The target is a DUF2695 domain-containing protein from Agrococcus.

Target sequence: MEDPAAAPIVAEAEAHIGELLALWLTPRPGECLPCFLHRSVEAFGCQNDLRFASRYRDLVAPRATRLRERLEACGGYCDCEALMNVFEPARHLWTPAYEEERPGGGAVCSDAEPPERMPPCGGVRRASTRPCGNWYALRRLYSGRLRRRRW

Starting nanobody, numbered, like the target, sequentially along the chain shown: QVQLVESGGGLVQPGGSLRLSCAASGFTFSRWKMGWFRQDPGKEREFVAALSGSGIGRAYADSVKGRFTISRDNAKNTLYLQMNNPKPEDTAVYYCARLGYGGLVSRPESYDYWGQGTQVTVSS

Predicted structure:
Amino acid sequence: MEDPAAAPIVAEAEAHIGELLALWLTPRPGECLPCFLHRSVEAFGCQNDLRFASRYRDLVAPRATRLRERLEACGGYCDCEALMNVFEPARHLWTPAYEEERPGGGAVCSDAEPPERMPPCGGVRRASTRPCGNWYALRRLYSGRLRRRRW
Amino acid sequence: QVQLVESGGGLVQPGGSLRLSCAASGFTFSRWKMGWFRQDPGKEREFVAALSGSGIGRAYADSVKGRFTISRDNAKNTLYLQMNNPKPEDTAVYYCARLGYGGLVSRPESYDYWGQGTQVTVSS
Repeated sequence: MEDPAAAPIVAEAEAHIGELLALWLTPRPGECLPCFLHRSVEAFGCQNDLRFASRYRDLVAPRATRLRERLEACGGYCDCEALMNVFEPARHLWTPAYEEERPGGGAVCSDAEPPERMPPCGGVRRASTRPCGNWYALRRLYSGRLRRRRW
Repeated sequence: QVQLVESGGGLVQPGGSLRLSCAASGFTFSRWKMGWFRQDPGKEREFVAALSGSGIGRAYADSVKGRFTISRDNAKNTLYLQMNNPKPEDTAVYYCARLGYGGLVSRPESYDYWGQGTQVTVSS
């Protein structure tokens, strides 16, 4: 049997843990969708569904009722796939191509390379599902401007 | 120069297991998303799995979910595909590949470098 004096302490600890998890799983002010997905997947992994994208929609962009459908149309059937298929680090974050050889980095090649880490979120407008300036949304949300002008 | 070399293919019985490896060189392996594809003779390459540079983000084709596991060891510059409970339908040449900029993980045209392939045969 549990000690009666211990039961209130356990209940308080469980409530505090629940509050901490809710804070961690809450998008920060101005945090964009892919930044939220990136840190949530890194912290908690992917459960083969869009639970973090859905949480972002519910808390930040409730009018984006088609968010799940749009992500799925781009190949994002789970939070991992959304990060891998729909969003990509913006070009300015890539290491430029080089011709120099460097100690310890003997694989510094002439190709541009993606960033090792994402910088802090660059911010988005209230209720937005768009990426901040650190991300590029493939095809449907970001990169089509030049192609459309040429059309 | 970028090189990708697959190994570990061979004959496996249904319900068994096999682990494929892909040794990478000539680029900063840990920065790049990587994928596994497979191909039957006369058919297009089929997406199997993809993995983020850190190894945390993963994507799988529906046909292999729950049976195959993609992983990487960035200290060894090696990509892996663990094939559990293989079926005769999994018989193919398996390729590892590096994802290029702006590509979808499931599209073979999004990958800029490919290995030579390793044959996996699941006995029937």

Every structure and outcome below is computed rather than measured, so experiments might tell a different story.

The first mutant carried leucine in place of Gly57, in CDR2, the second of the nanobody's three binding loops. With no side chain to offer, Gly57 only brushed the target's Cys80 and Met84. The swap was computed to be favorable, and Leu57 was carried forward as part of the new incumbent. The leucine packed against the target's Val41, Cys80, Leu83 and Met84, which lie on helices. A likely reason is that a nonpolar side chain now covered a largely nonpolar patch that glycine had left open.

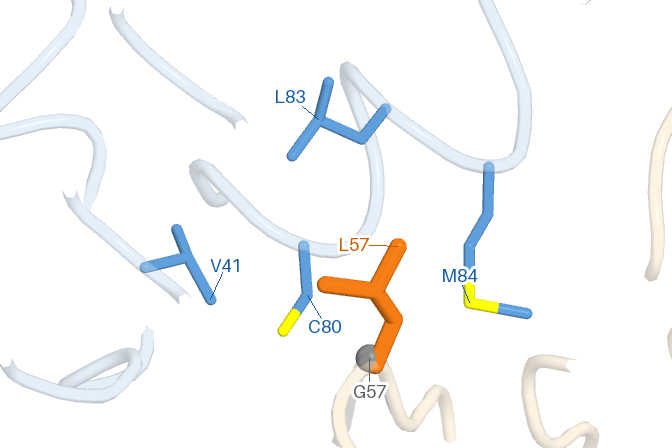
Leucine in place of the binder's Gly57, with the old residue in gray, the new one in orange and the target's Val41, Cys80, Leu83 and Met84 in blue. Here and below, any dashes link polar atoms that lie close in one sampled model; the text follows the consensus of the predictions, so the two can differ.

Next came phenylalanine in place of Lys33, in CDR1. In the incumbent, the lysine lay against the target's Met84. The predicted effect was positive, and Phe33 joined Leu57 in the incumbent. Phe33 still packed against Met84, now without a positive charge beside that nonpolar side chain, which may be why it suited the spot better. Contacts also shifted nearby: the binder's Ser30 gained a hydrogen bond to the target's Glu116, and its Tyr101 reached Pro114 but left Arg91 and Tyr136, while its Trp32 lost Trp94.

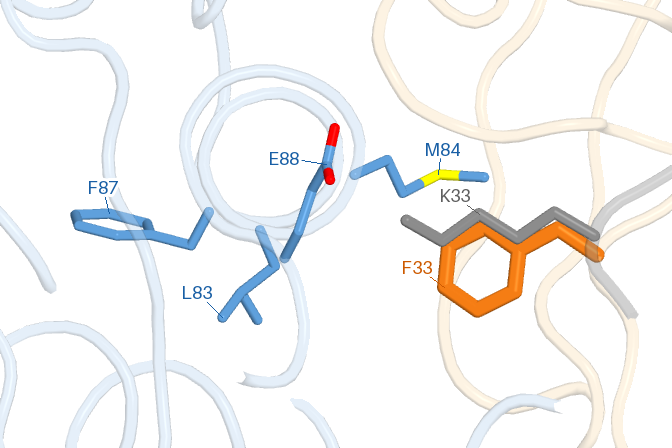
Phenylalanine in place of the binder's Lys33, near the target's Leu83, Met84, Phe87 and Glu88.

The next mutant had phenylalanine in place of Leu57, the residue packed against the target's Val41, Cys80, Leu83 and Met84. This swap was computed to be strongly unfavorable, so the incumbent kept its leucine. Yet Phe57 held all four of those contacts and added His38 and Glu42. The contacts therefore don't explain the drop; they show only that touching more of the target need not mean a better predicted design.

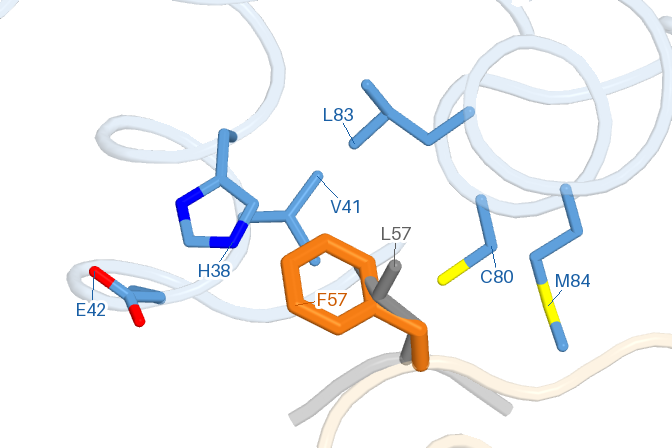
Phenylalanine in place of the binder's Leu57, with the target's His38, Val41, Glu42, Cys80, Leu83 and Met84.

Valine in place of Tyr101 was a change in CDR3, the third binding loop. The tyrosine packed against the target's Trp94 and Pro114. Here the predicted effect was negative, and Tyr101 stayed. Val101 still met Trp94 but no longer reached Pro114, and the hydrogen bond from the binder's Ser30 to Glu116 was lost as well. Valine is smaller and has no aromatic ring, so it probably made a poorer partner for the tryptophan.

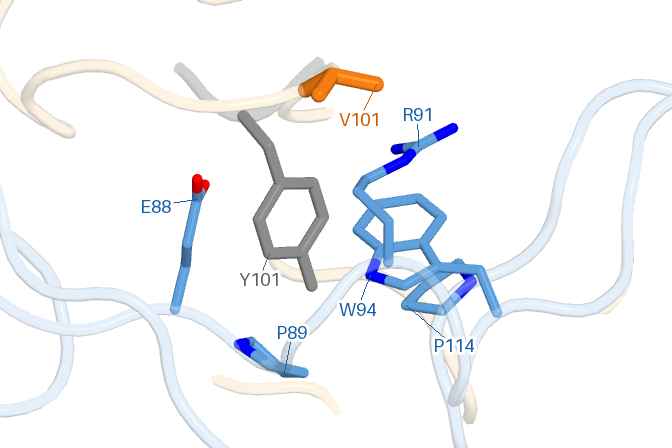
Valine in place of the binder's Tyr101, beside the target's Glu88, Pro89, Arg91, Trp94 and Pro114.

Position 33 was then revisited, with isoleucine in place of Phe33, whose ring lay against the target's Met84. The predicted effect was close to zero, and the incumbent was left as it was. Ile33 kept the Met84 contact, while the binder's Tyr101 exchanged Pro114 for Arg91. Since a branched nonpolar side chain did about as well as an aromatic one, nonpolar character probably matters more here than a ring.

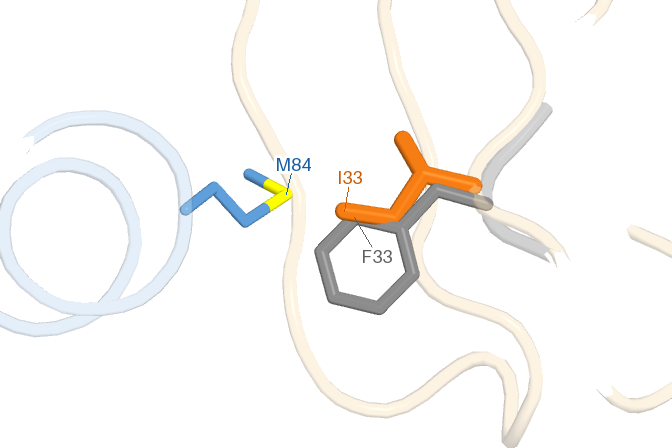
Isoleucine in place of the binder's Phe33, next to the target's Met84.

In the next mutant, arginine stood in place of Ser52, a CDR2 residue that only grazed the target's Met84. The swap was computed to be strongly unfavorable, and the serine remained. For all its length, Arg52 made just glancing contact with Met84 and Pro115, and no salt bridge or hydrogen bond appeared. The likely problem is a bulky, charged side chain placed where it found no partner for its charge.

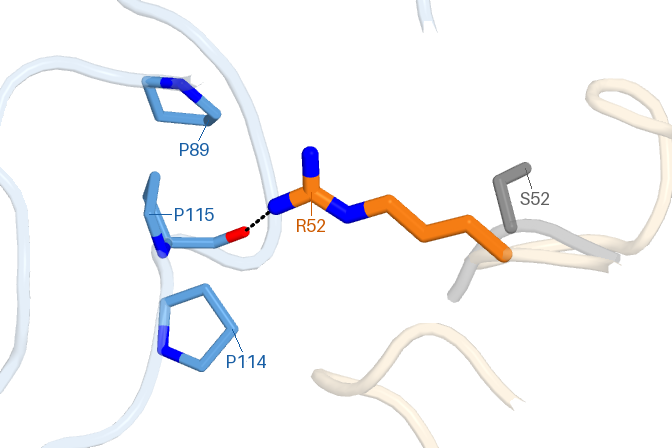
Arginine in place of the binder's Ser52, near the target's Pro89, Pro114 and Pro115.

Tyrosine in place of Leu57 brought a second aromatic residue to this CDR2 position, where the leucine covered Val41, Cys80, Leu83 and Met84 of the target. This time the computed outcome was neutral, and Leu57 stayed. Tyr57 kept all four contacts and added a hydrogen bond to the target's His38. Tyrosine differs from phenylalanine only by a hydroxyl group, so that polar contact may have offset whatever made phenylalanine so poor here.

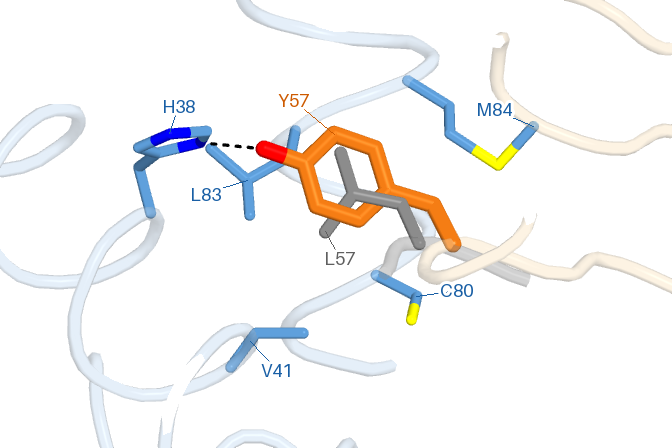
Tyrosine in place of the binder's Leu57, with the target's His38, Val41, Cys80, Leu83 and Met84.

Back in CDR3, aspartate was put in place of Leu104, which packed against the target's Asn85 and Trp151. The mutant was predicted to do about as well as the incumbent, which was kept. Asp104 still lay against Asn85 but lost Trp151. Exchanging a nonpolar side chain for a charged one made little predicted difference, which suggests that the leucine's contact with the tryptophan was contributing little.

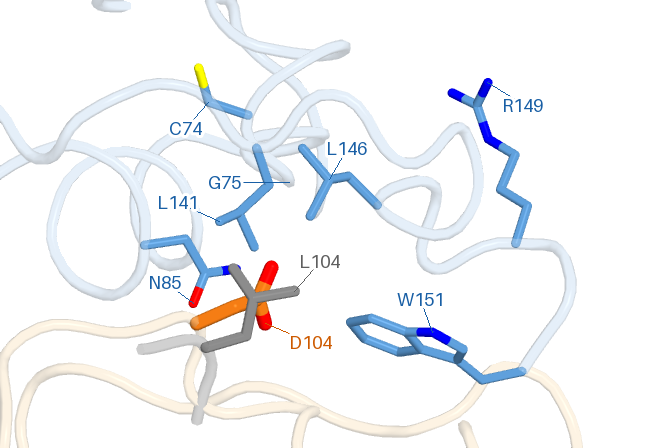
Aspartate in place of the binder's Leu104, near the target's Cys74, Gly75, Asn85, Leu141, Leu146, Arg149 and Trp151.

Two positions along, glycine took the place of Ser106, a CDR3 residue with no steady contact to the target. The swap was computed to be unfavorable, so the serine was retained. Gly106 grazed Asn85 and Trp151, and the binder's Phe47 gained packing against Trp151. Over in CDR1, however, hydrogen bonds from Thr28's backbone to Glu113 and from Ser30 to Glu116 disappeared. Glycine makes a chain more flexible, which may have unsettled the loop, though the contacts don't settle the matter.

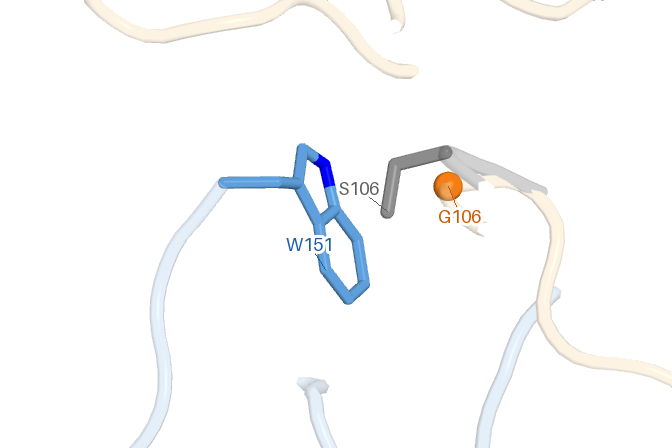
Glycine in place of the binder's Ser106, close to the target's Trp151.

Tyrosine in place of Arg31 altered the busiest residue of CDR1. The arginine formed a salt bridge with the target's Glu113, hydrogen-bonded to Thr95 and to the backbone of Pro114, and packed against Glu113, Pro114 and Glu116. The predicted effect was strongly negative, and the arginine was kept. Tyr31 held no steady contact at all, and the whole binder shifted in the model. Tyrosine has no positive charge to pair with the acidic Glu113, which probably cost the binder an important anchor.

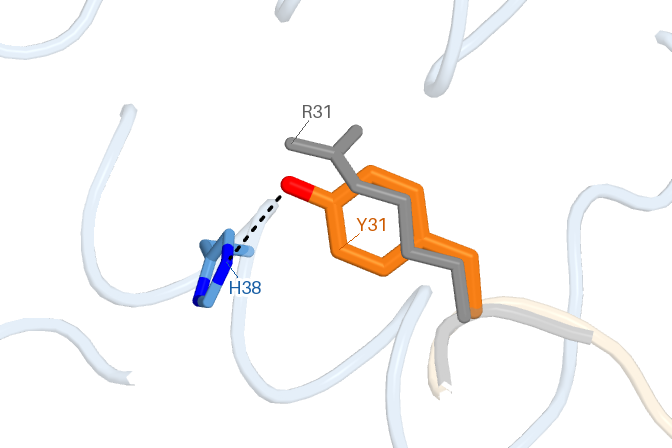
Tyrosine in place of the binder's Arg31, with the old binder laid onto the new pose and the target's His38 drawn.

In CDR3 again, alanine was tried in place of Gly102, whose backbone formed a hydrogen bond to the target's Glu88. There was no real change in the prediction, and the incumbent stood. Ala102 had no steady contact with the target, so the hydrogen bond was gone. Its loss at so little predicted cost suggests that this bond was not carrying much of the interface.

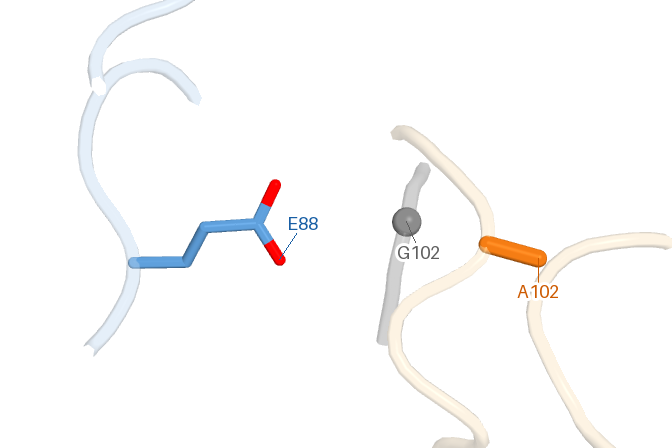
Alanine in place of the binder's Gly102, beside the target's Glu88.

Lysine in place of Arg31 was a gentler test of the CDR1 position that bridged to Glu113 and bonded to Thr95 and Pro114. The mutant came out level with the incumbent, which kept its arginine. Lys31 preserved the salt bridge and still packed against Glu113 and Glu116, but lost the contacts with Thr95 and Pro114. The backbone hydrogen bond from the binder's Thr28 to Glu113 went too. Set beside the tyrosine mutant, this points to positive charge as the main requirement.

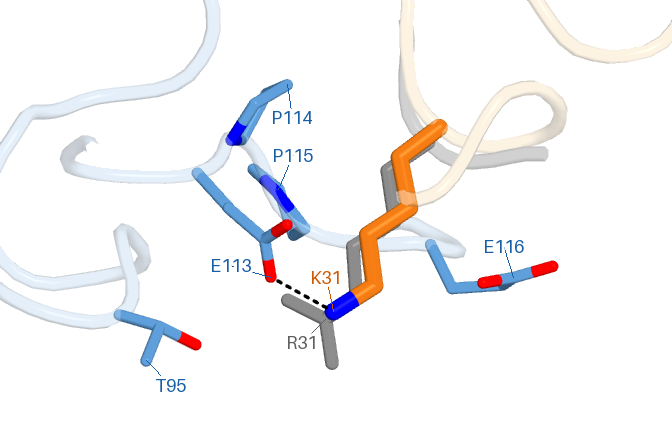
Lysine in place of the binder's Arg31, with the target's Thr95, Glu113, Pro114, Pro115 and Glu116.

The next swap was tyrosine in place of Leu51, a residue at CDR2 that made only slight contact with the target's Met84. It was computed to be strongly unfavorable, and Leu51 stayed. Tyr51 touched Met84 just as lightly, and no other contact changed, so the interface offers no explanation. The larger, more polar side chain may simply have fitted its surroundings badly.

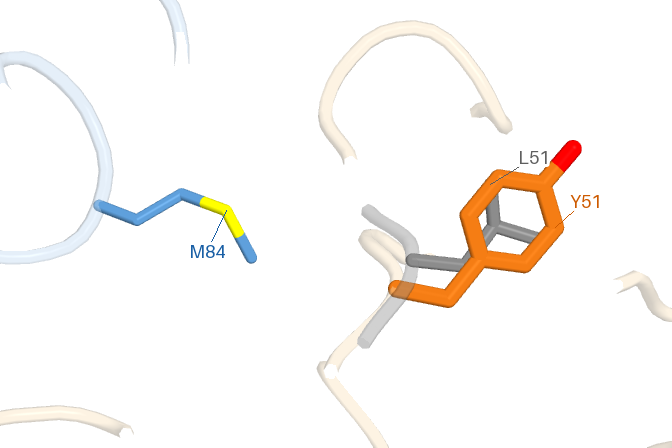
Tyrosine in place of the binder's Leu51, near the target's Met84.

Glycine in place of Leu104 removed the side chain that lay against the target's Asn85 and Trp151. The predicted effect was again negligible, and the incumbent did not change. Gly104 merely grazed Met84, Asn85 and Glu88. Elsewhere, the binder's Trp32 gained Trp94, its Lys65 formed a salt bridge with Glu81, and Val105 made a backbone hydrogen bond to Met84, while Ser30 lost its bond to Glu116. With aspartate and glycine both tolerated, the side chain at 104 appears to matter little.

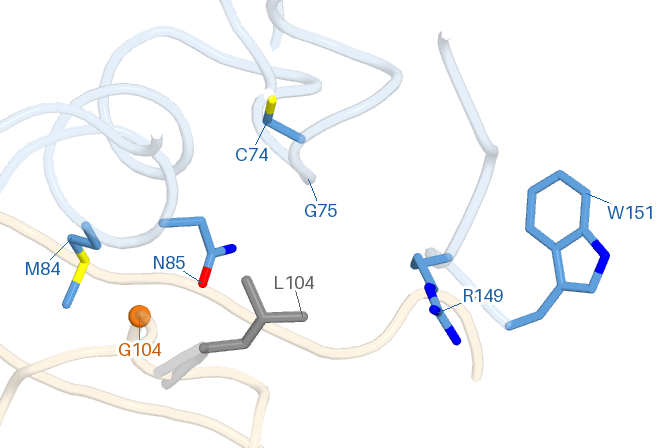
Glycine in place of the binder's Leu104, near the target's Cys74, Gly75, Met84, Asn85, Arg149 and Trp151.

Asparagine then replaced Thr28, a CDR1 residue that hydrogen-bonded to the target's Glu113 through both its backbone and its side chain. The predicted effect was negative, so the threonine stayed. Asn28 kept a hydrogen bond to Glu113 but lost the one from its backbone. The binder's Arg31 no longer packed against Glu113 or Glu116, and Ser30 lost Glu116, despite new contacts from Trp32, Lys65 and Tyr101. With so much moving at once, the cause can't be pinned to one contact.

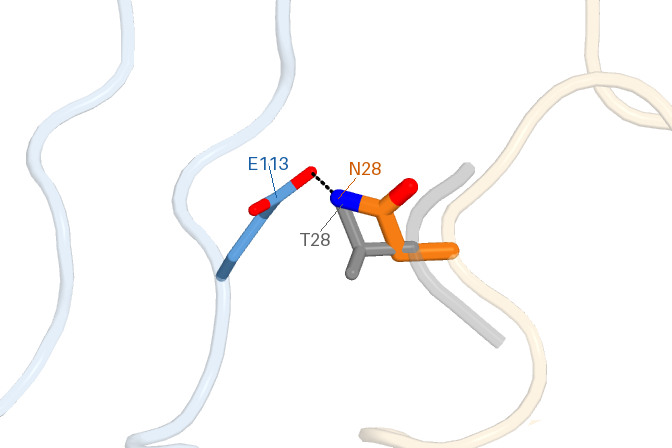
Asparagine in place of the binder's Thr28, with the target's Glu113.

Alanine in place of Ser30 removed the CDR1 hydroxyl that hydrogen-bonded to the target's Glu116. The outcome was predicted to be essentially unchanged, and the serine was kept. Ala30 only skimmed Glu116, and the binder's Arg31 no longer packed against Pro114. The serine's hydrogen bond was therefore probably worth little on its own.

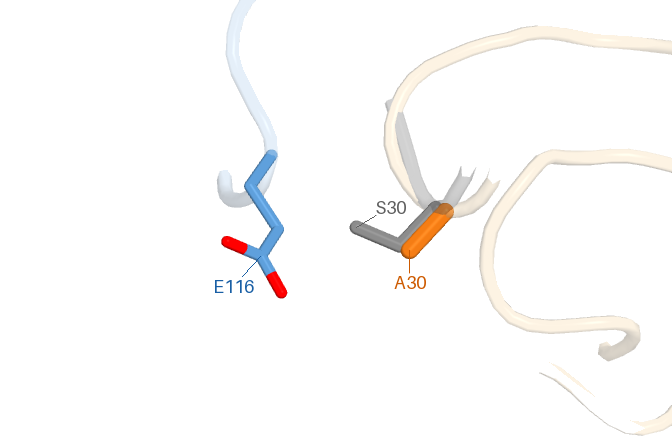
Alanine in place of the binder's Ser30, beside the target's Glu116.

Glycine in place of Ser54 changed a CDR2 residue with no steady contact to the target. The computed effect was neutral, and the incumbent remained as it was. Gly54 made no steady contact either, which fits a position that takes little part in the interface.

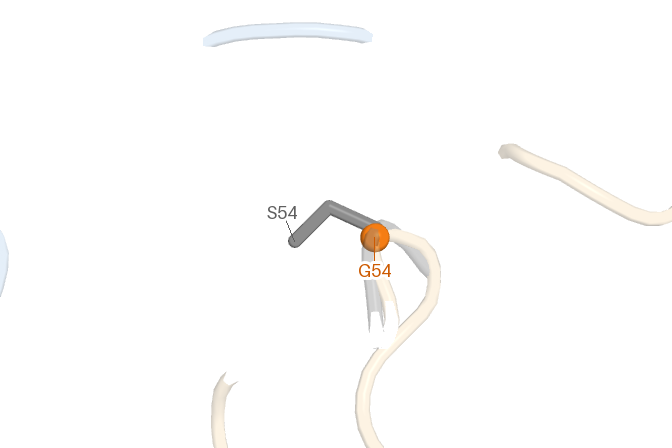
Glycine in place of the binder's Ser54, with no target residue close enough to be drawn.

The overall best design was therefore the starting nanobody with two swaps, leucine in place of Gly57 and phenylalanine in place of Lys33. Together they were computed to be far more favorable than the start.

Best design: QVQLVESGGGLVQPGGSLRLSCAASGFTFSRWFMGWFRQDPGKEREFVAALSGSGILRAYADSVKGRFTISRDNAKNTLYLQMNNPKPEDTAVYYCARLGYGGLVSRPESYDYWGQGTQVTVSS

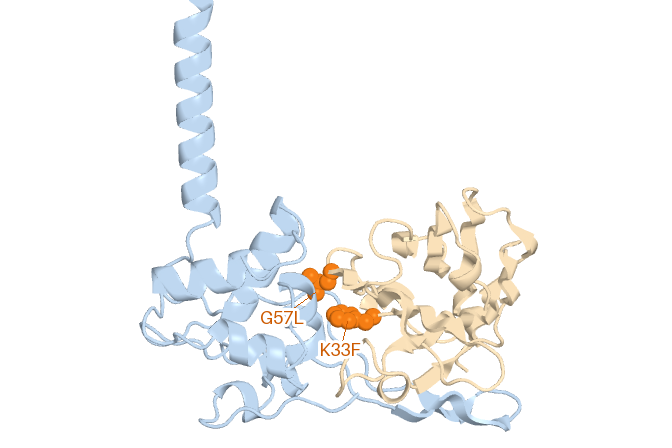
The whole complex, with the target in pale blue, the binder in pale orange and the side chains that differ from the start as orange spheres.

For this target, the predictions favor a binder that does two things: cover the nonpolar helix patch around Val41, Cys80, Leu83 and Met84, and pair with the acidic loop at Glu113. On the patch, leucine served well at 57; tyrosine matched it, but phenylalanine did not. Position 33 favored a nonpolar side chain, either phenylalanine or isoleucine, over lysine. At 31 a positive charge was needed, from arginine or lysine, and tyrosine was a poor substitute. Tyr101 was preferred over valine against Trp94, and Thr28 over asparagine near Glu113, though other contacts moved in both mutants. Arginine at 52 and tyrosine at 51 are best avoided, as is glycine at 106, even though these positions barely meet the target. Positions 30, 54, 102 and 104 tolerated the swaps tried, leaving room for change. Ile56, Arg98 and Val105 also make modelled contacts, with Val41 and Glu42, with Asp111, and with Met84 and Asn85 respectively, but no swap tested how much they matter.